The target is an antitoxin Xre-like helix-turn-helix domain-containing protein from Alphaproteobacteria.

Target sequence: MLNTAELSSAPQAFTQGFSLEADRKRLSLTALKAFRRLVGQWDLTSQQAAALLGVSLSTWERLKPDGVAKTLSQDQMTRISALTGIYKALHLLFVDAMADRWPMLENTGPLFDRRTPVAAMIEGGIPLMLEVRRYVDAVRGGL

Starting minibinder sequence: MTDEEITERGKKAAEAYFKSLEAEGLNPEKIKSLLEKAKESKKKLKDIGHEPMKIYRKAYLDTVEELLKEA

Predicted complex (target, then binder):
Amino acid sequence: MLNTAELSSAPQAFTQGFSLEADRKRLSLTALKAFRRLVGQWDLTSQQAAALLGVSLSTWERLKPDGVAKTLSQDQMTRISALTGIYKALHLLFVDAMADRWPMLENTGPLFDRRTPVAAMIEGGIPLMLEVRRYVDAVRGGL
Amino acid sequence: MTDEEITERGKKAAEAYFKSLEAEGLNPEKIKSLLEKAKESKKKLKDIGHEPMKIYRKAYLDTVEELLKEA
């Protein structure tokens, strides 16, 4: 039996393709745990969390409690993978307090056009989430 | 926070990073590579889009460069 530490310590789990249901079944509990933590760290409303995950508010309310398990769709896994990647990259780029505030601060950068990064990603969906991930990695440049 | 306090936080973060680099071992090729990365990262400062965070990151990158040139 795989222990939770082995699943949680597999940093490549969210960069794998998610077309196979068996992979999503294996990864969804860990993904939801990471997403719930991200929602708390970014101080997201339930409406913002649901929109980022691409589900209805009522669906998010059913997924929100700790321990709730459900095999996520390919799109939902991709969203969580992108968002947790952004979260990790921000904490490498900035001190923790700044990293946690960044997503909810208005941003004059070209991807955000005076919107908050969260608002922009809700509006732009997966394509923008992937662009934001690439952008944050590029700004850091390995440093 | 003031701009000066933000700058000091960026500098402190760079000093801590540099100490970790020293612990891993620095050689001329790694120093050259890191200086190239710092130069490229500085081109991206304009894209941060939040002034206090830009100040932080600039201070960080300037300090990393300074420490690498002295190493």

All structures and outcomes here are computed predictions, with nothing measured in an assay.

## Round 1: Position 57

What does R57L do, given that the binder's Arg57, in helix 3, touches target Leu93 and hydrogen-bonds to the backbone of target Arg140?

The variant ranks far worse than the start, which is kept, and has no reliable placement on the target. Leucine's side chain cannot donate a hydrogen bond, so the lost link to Arg140 is a likely cause.

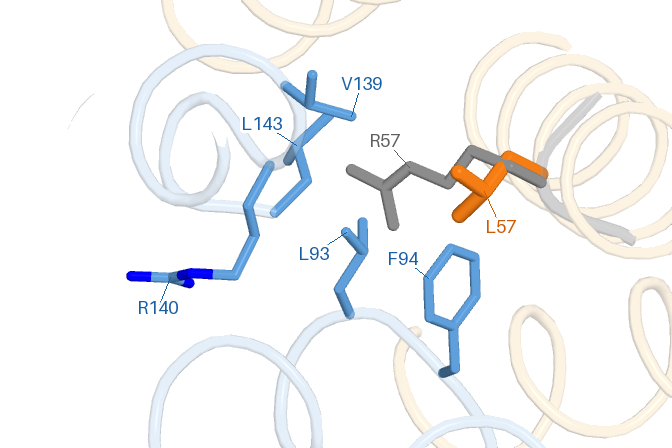
R57L near target Leu93 and Arg140, with the old side chain gray, the new one orange and target residues blue. Here and below, any dashes link polar atoms that lie close in one sampled model; the discussion ignores those that don't recur across predictions.

## Round 2: Position 50

The binder's His50, in the loop before helix 3, rests against target Leu105. How does H50L fare?

It scores far below the start, and its binding position is uncertain. Although leucine seems a natural partner for Leu105, this loop may depend on histidine's flat shape or polar ring.

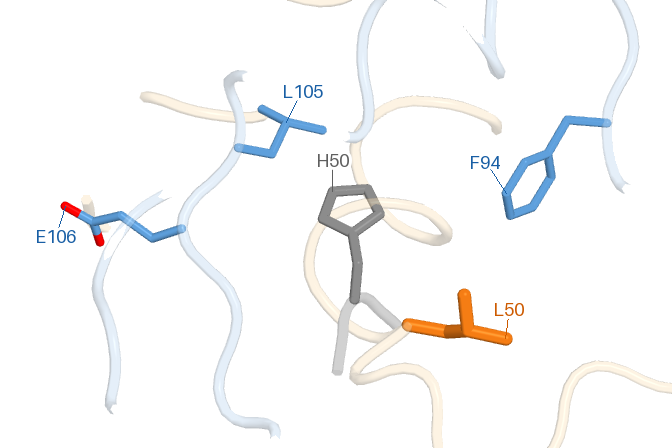
H50L beside target Phe94, Leu105 and Glu106.

## Round 3: Three arginines

Binder Tyr17 and Tyr60 touch the target's last residue, Leu143, with Tyr60 also bonding to its backbone, while binder Ser41 hydrogen-bonds to the backbone of target Arg140. What follows from Y17R, S41R and Y60R?

The set is computed to be strongly unfavorable, giving no dependable complex. Losing the rings around Leu143 or adding positive charge near Arg140 could be responsible.

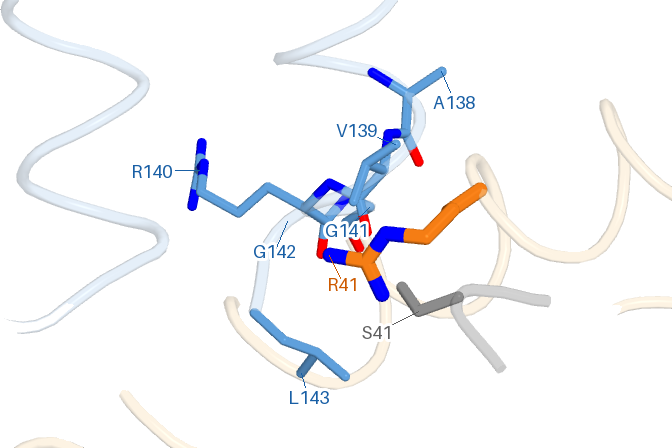
S41R beside the target's end, from Ala138 to Leu143.

## Round 4: Entering helix 3

Binder His50 meets target Leu105, Pro52 grazes target Met98, and Met53 lies against target Phe94, Met98 and Trp102. What do H50I, P52W and M53Y do?

They rank far worse than the start, and the new contacts cannot be read with confidence. Two added rings may crowd this hydrophobic patch, though losing His50 could be enough by itself.

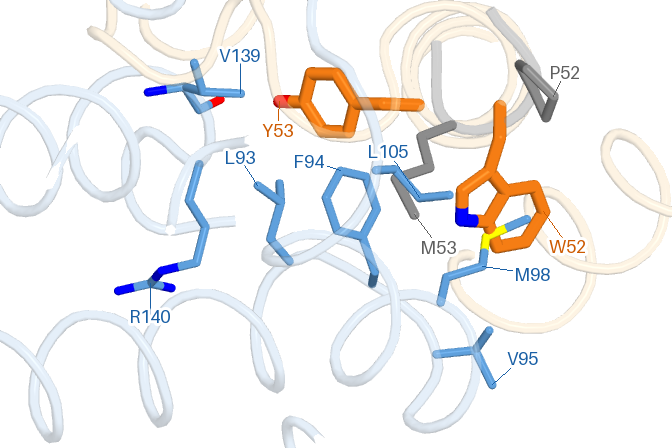
M53Y and P52W near target Phe94, Val95 and Met98.

## Round 5: Positions 13, 38 and 53

In the binder, Ala13 has no steady target contact, Ala38 brushes target Leu143, and Met53 sits on the target's Phe94 patch. How do A13M, A38V and M53G compare with the start?

They score far below it, with no clear docking position. Glycine removes the methionine's hydrophobic contact and tends to weaken helices, while the larger residues at 13 and 38 might strain the binder's fold.

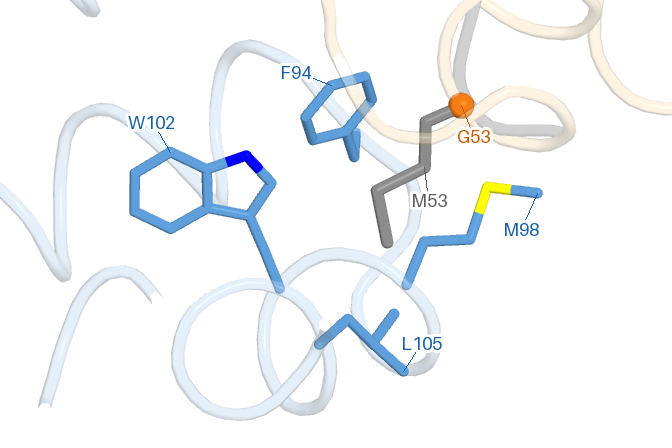
M53G beside target Phe94, Met98 and Trp102.

## Round 6: Positions 17, 47 and 49

Binder Tyr17 touches target Leu143, and the backbones of binder Asp47 and Gly49 hydrogen-bond to target Tyr135 and Thr108, respectively. What comes of Y17F, D47E and G49P?

The variant ranks far worse and finds no convincing placement. Proline restricts the backbone and lacks an amide hydrogen, so it may disrupt the pairing with Thr108, but its effect is not isolated.

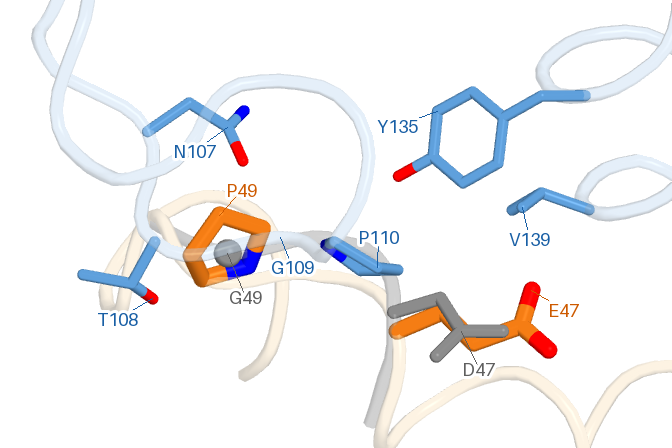
G49P and D47E near target Asn107, Thr108 and Tyr135.

## Round 7: Positions 49 and 60

What about G49K and Y60I, which replace the binder glycine bonded to target Thr108 and the tyrosine holding target Leu143?

The pair is computed to be highly unfavorable, leaving the complex unresolved and the start still the best design so far. Lysine may resist a turn that glycine makes easily, and isoleucine has no hydroxyl to offer the target's backbone.

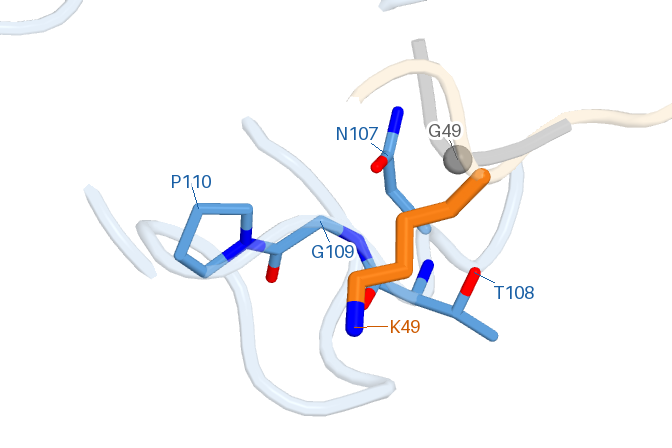
G49K beside the target loop from Asn107 to Pro110.

## Round 8: Positions 7 and 30

Neither Thr7 in binder helix 1 nor Lys30 in helix 2 steadily touches the target. What do T7I and K30R do?

The variant scores above the start, and both mutations are carried forward. The new residues also lack steady target contacts, though binder Arg57 now leans against target Arg140. The effect may be indirect, as the contacts do not explain it.

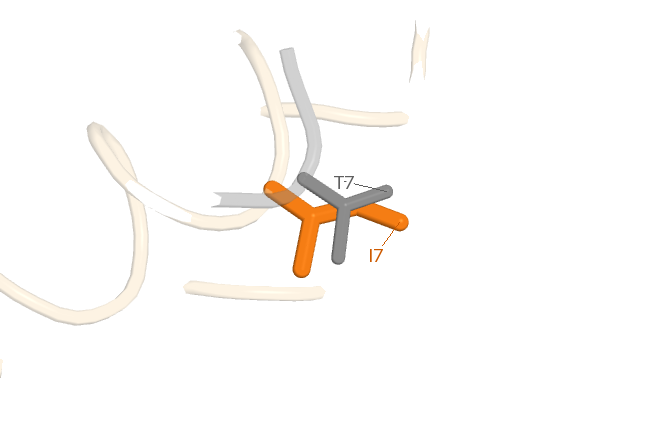
T7I, with no target residue close enough to be drawn.

## Round 9: Positions 41, 47 and 57

Binder Ser41 and Arg57 both hydrogen-bond to the backbone of target Arg140, and binder Asp47 touches and bonds to target Tyr135. How do S41W, D47P and R57V fare?

They rank far worse than the best design so far, without a trustworthy binding position. Tryptophan may be too bulky, proline may distort helix 2, and valine cannot replace arginine's hydrogen bond.

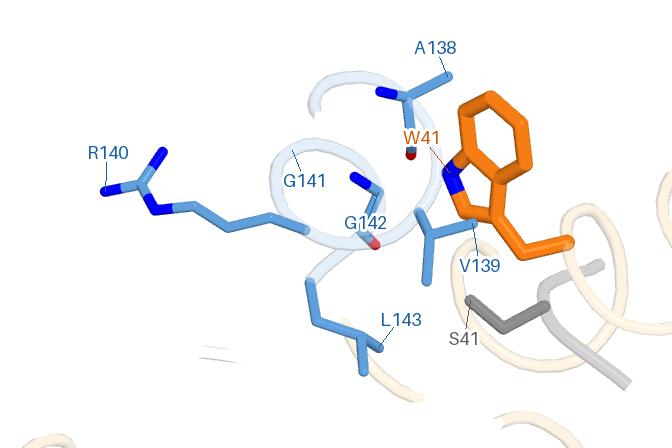
S41W near target Arg140, Gly142 and Leu143.

## Round 10: Positions 41, 47 and 49

What happens with S41D, D47T and G49R, at binder positions that hydrogen-bond to the target's Arg140, its Tyr135, and its Asn107 and Thr108, respectively?

This combination scores far below the best design so far, and its contacts are uncertain. Every replacement of Gly49 so far accompanies a large drop, suggesting that the loop needs glycine's flexibility, although other mutations are always present.

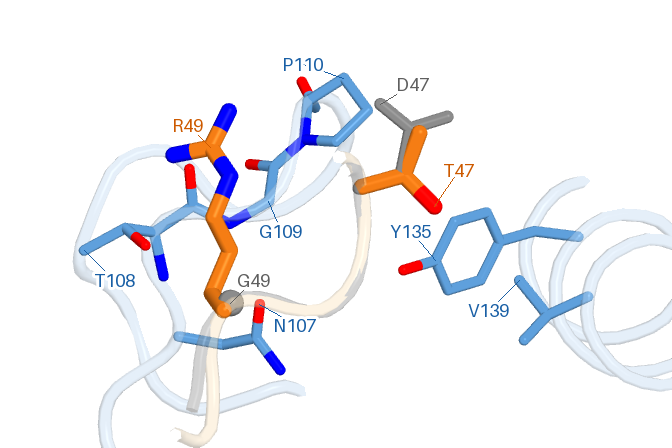
G49R and D47T near target Asn107, Thr108 and Tyr135.

## Round 11: Positions 17, 37 and 56

Binder Tyr17 and Lys37 touch target Leu143, while binder Tyr56 lies on target Phe94, Val95 and Met98. What is the effect of Y17Q, K37I and Y56W?

The set is computed to be favorable and becomes the best design so far. Ile37 keeps the Leu143 contact, Gln17 only grazes target Gly142, and Trp56 meets target Leu93, Phe94 and Arg140.

The binder also shifts, bringing its Met1 onto target Phe94, Val95 and Met98. It gives up the hydrogen bonds from Ser41 to Arg140 and Asp47 to Tyr135, and its Lys44 leaves target Val139. Nonpolar isoleucine and the broader tryptophan ring plausibly suit these largely hydrophobic surfaces, but no single mutation can be credited.

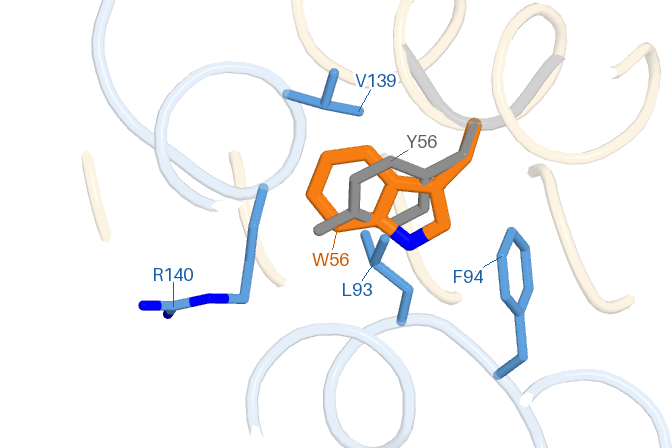
Y56W beside target Leu93, Phe94 and Arg140.

## Round 12: Positions 57 and 60

Binder Arg57 now hydrogen-bonds to the target backbone at Ala138, Val139 and Gly142, and binder Tyr60 does so at Gly142. Where do R57Y and Y60S leave the design?

It ranks far worse, with no reliable complex. Arginine's charged tip probably suits the exposed carbonyls where the target helix ends, a role tyrosine would fill poorly. Serine may be too short to reach Gly142.

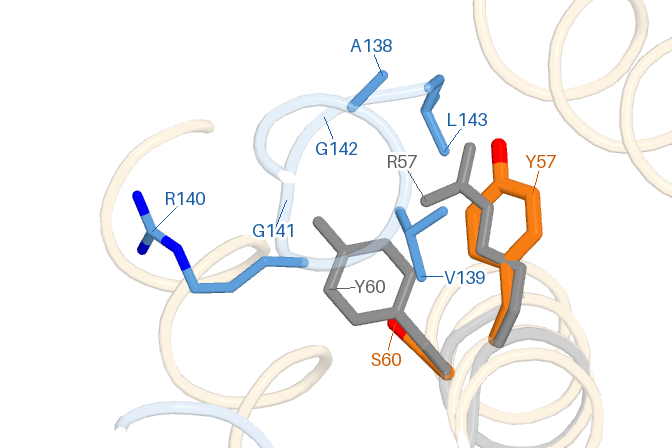
R57Y and Y60S near target Ala138, Val139 and Gly142.

## Round 13: Positions 13, 52 and 56

The binder's Ala13 has no steady target partner, its Pro52 touches target Phe94 and Met98, and its Trp56 touches target Leu93, Phe94 and Arg140. What do A13F, P52G and W56F bring?

They are computed to be strongly unfavorable, and the placement is unclear. Smaller residues at 52 and 56 would cover less of the surface around Phe94, and Phe13 may crowd the binder itself.

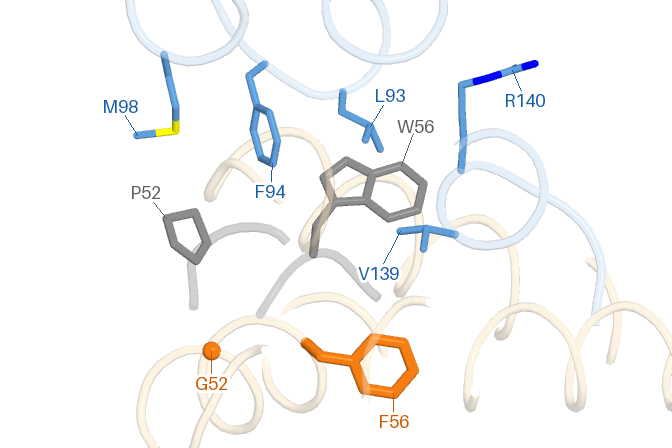
W56F and P52G near target Leu93, Phe94 and Met98.

## Round 14: Positions 9, 38 and 57

Binder Arg9 rests on target Phe94, Ala38 skims target Leu143, and Arg57 bonds to the backbone near the target's end. How do R9W, A38G and R57M compare?

They score far below the best design so far, with the binder docked differently. Trp9 meets target Arg101, Met104 and Leu105, Met57 touches target Met98, and Gly38 grazes target Val95 and Met98. Losing Arg57's hydrogen bonds may release the earlier arrangement, and the new contacts apparently do not compensate.

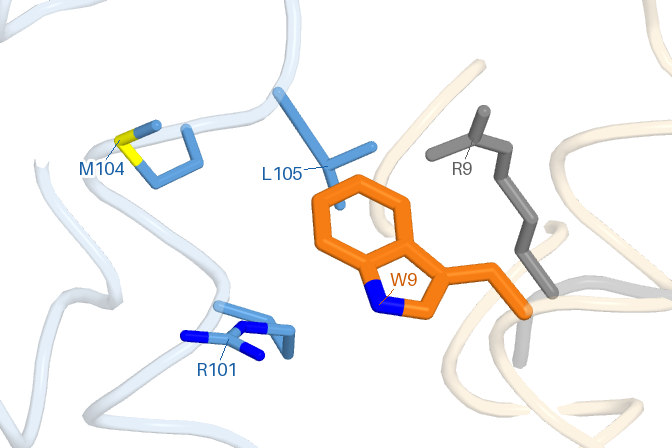
R9W beside target Arg101, Met104 and Leu105.

## Round 15: Along helix 3

Binder Met53 nestles among target Phe94, Trp102, Tyr135 and Val139, Tyr60 holds target Gly142, and Leu61 brushes target Leu143. What results from M53Y, Y60I and L61F?

The variant ranks far worse and cannot be placed confidently. A rigid tyrosine may not fit where flexible methionine does, and isoleucine cannot keep a side-chain bond to Gly142.

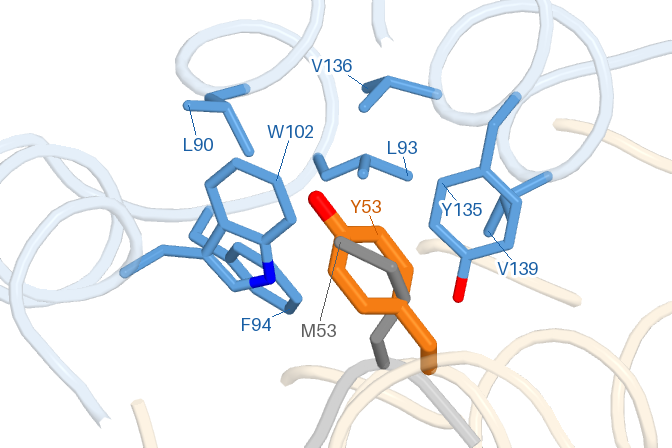
M53Y among target Phe94, Trp102, Tyr135 and Val139.

## Round 16: Two alanines

What if R9A and L61A shorten the binder side chains that lie against target Phe94 and lightly touch target Leu143?

The change is computed to be highly unfavorable, with no well-defined complex. Arginine's long carbon chain may help cover Phe94, and Leu61 may support the binder's fold, but the two effects cannot be separated.

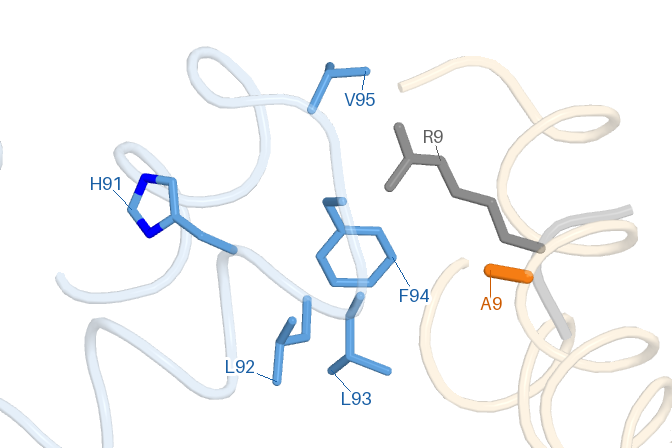
R9A near target Leu93, Phe94 and Val95.

## Round 17: Positions 17 and 53

Binder Gln17 just reaches target Gly142, while Met53 occupies the hollow around target Phe94 and Trp102. How do Q17L and M53V fare?

The pair scores far below the best design so far, leaving the binding position in doubt. Valine is short, branched and less suited to a helix, so it may underfill the hollow. Leu17 could also contribute.

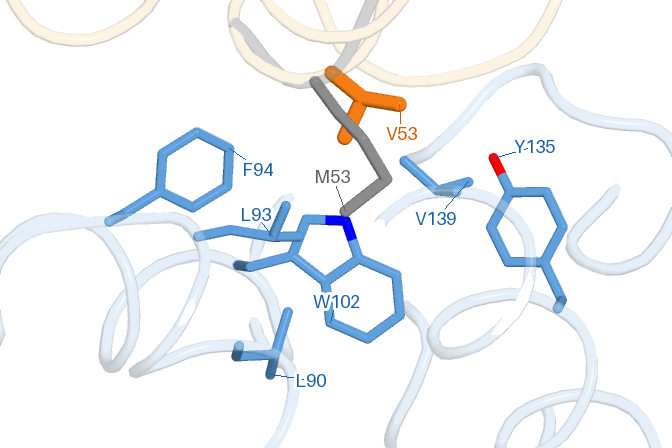
M53V among target Phe94, Trp102, Tyr135 and Val139.

## Round 18: Position 17

What does Q17Y do alone, putting the binder's original tyrosine in place of a glutamine that only skims target Gly142?

It ranks better and is kept. Tyr17 lies against target Gly142 and Leu143, and binder Arg57 gains a hydrogen bond to the Leu143 backbone, although binder Val64 loses touch with that residue. The ring probably helps seat the target's tail. This suggests that round 11 owes its gain to K37I, Y56W or both.

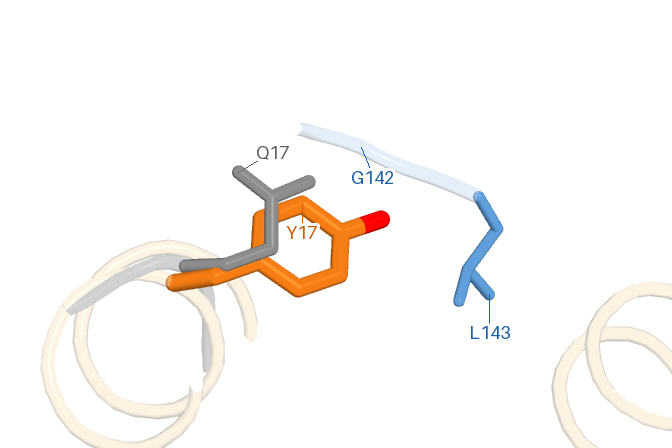
Q17Y beside target Gly142 and Leu143.

## Round 19: Positions 1, 6 and 37

The binder's Met1 touches target Phe94, Val95 and Met98, its Ile6 touches Met98, and its Ile37 touches target Leu143. What follows from M1V, I6V and I37Y?

The variant ranks far worse and is set aside. Val1 keeps Val95 and Met98 but loses Phe94, Val6 hardly reaches Met98, and Tyr37 still meets Leu143. Elsewhere in the binder, Pro52 leaves Phe94 and Arg57 loses its bond to Leu143, while Arg9 gains Val95 and Trp56 bonds to the backbone of target Leu93. Thinner coverage of Phe94 and Met98 may outweigh those gains.

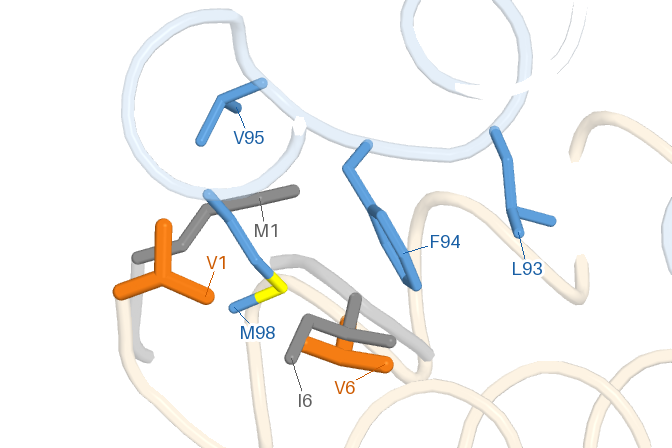
M1V and I6V near target Phe94, Val95 and Met98.

## The resulting design

The overall best design comes from round 18. It carries T7I, K30R, K37I and Y56W, ranks far better than the start, and has a confidently predicted interface.

Final sequence: MTDEEIIERGKKAAEAYFKSLEAEGLNPERIKSLLEIAKESKKKLKDIGHEPMKIWRKAYLDTVEELLKEA

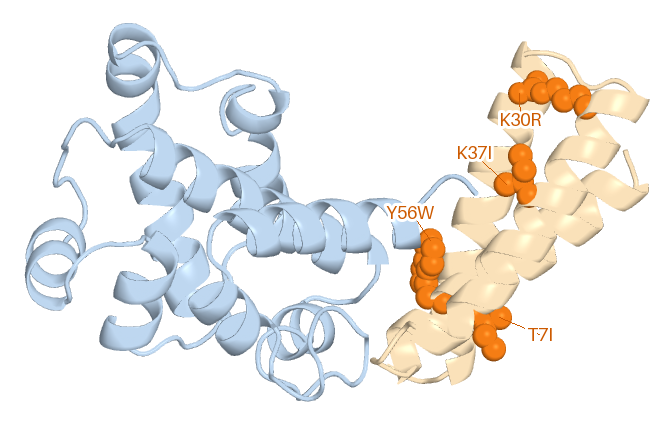
The final complex, with the target pale blue, the binder pale orange and side chains that differ from the start as orange spheres.

## What does this target want from a binder?

The predictions favor close hydrophobic coverage of the target surface around Phe94. Flexible binder Met53 fits among target Phe94, Trp102, Tyr135 and Val139, flanked by the binder's His50 and Pro52, while its broad Trp56 spans target Leu93 and Arg140. Binder Met1, Ile6 and Arg9 complete the cover over Phe94 and Met98.

At the target's tail, they favor hydrogen-bond donors facing the backbone: binder Arg57 above all, with Tyr60 and the small Ser41. Aromatic or nonpolar side chains, here binder Tyr17, Leu34, Ile37 and Ala38, surround target Leu143.

Single mutations argue against leucine at binder positions 50 and 57 and glutamine at 17. With less certainty, because the mutations come in groups, the predictions also disfavor replacing Gly49 or Tyr60, shrinking Met53 or making it aromatic, putting bulk or charge at 41, and shortening the side chains that cover target Phe94 and Met98.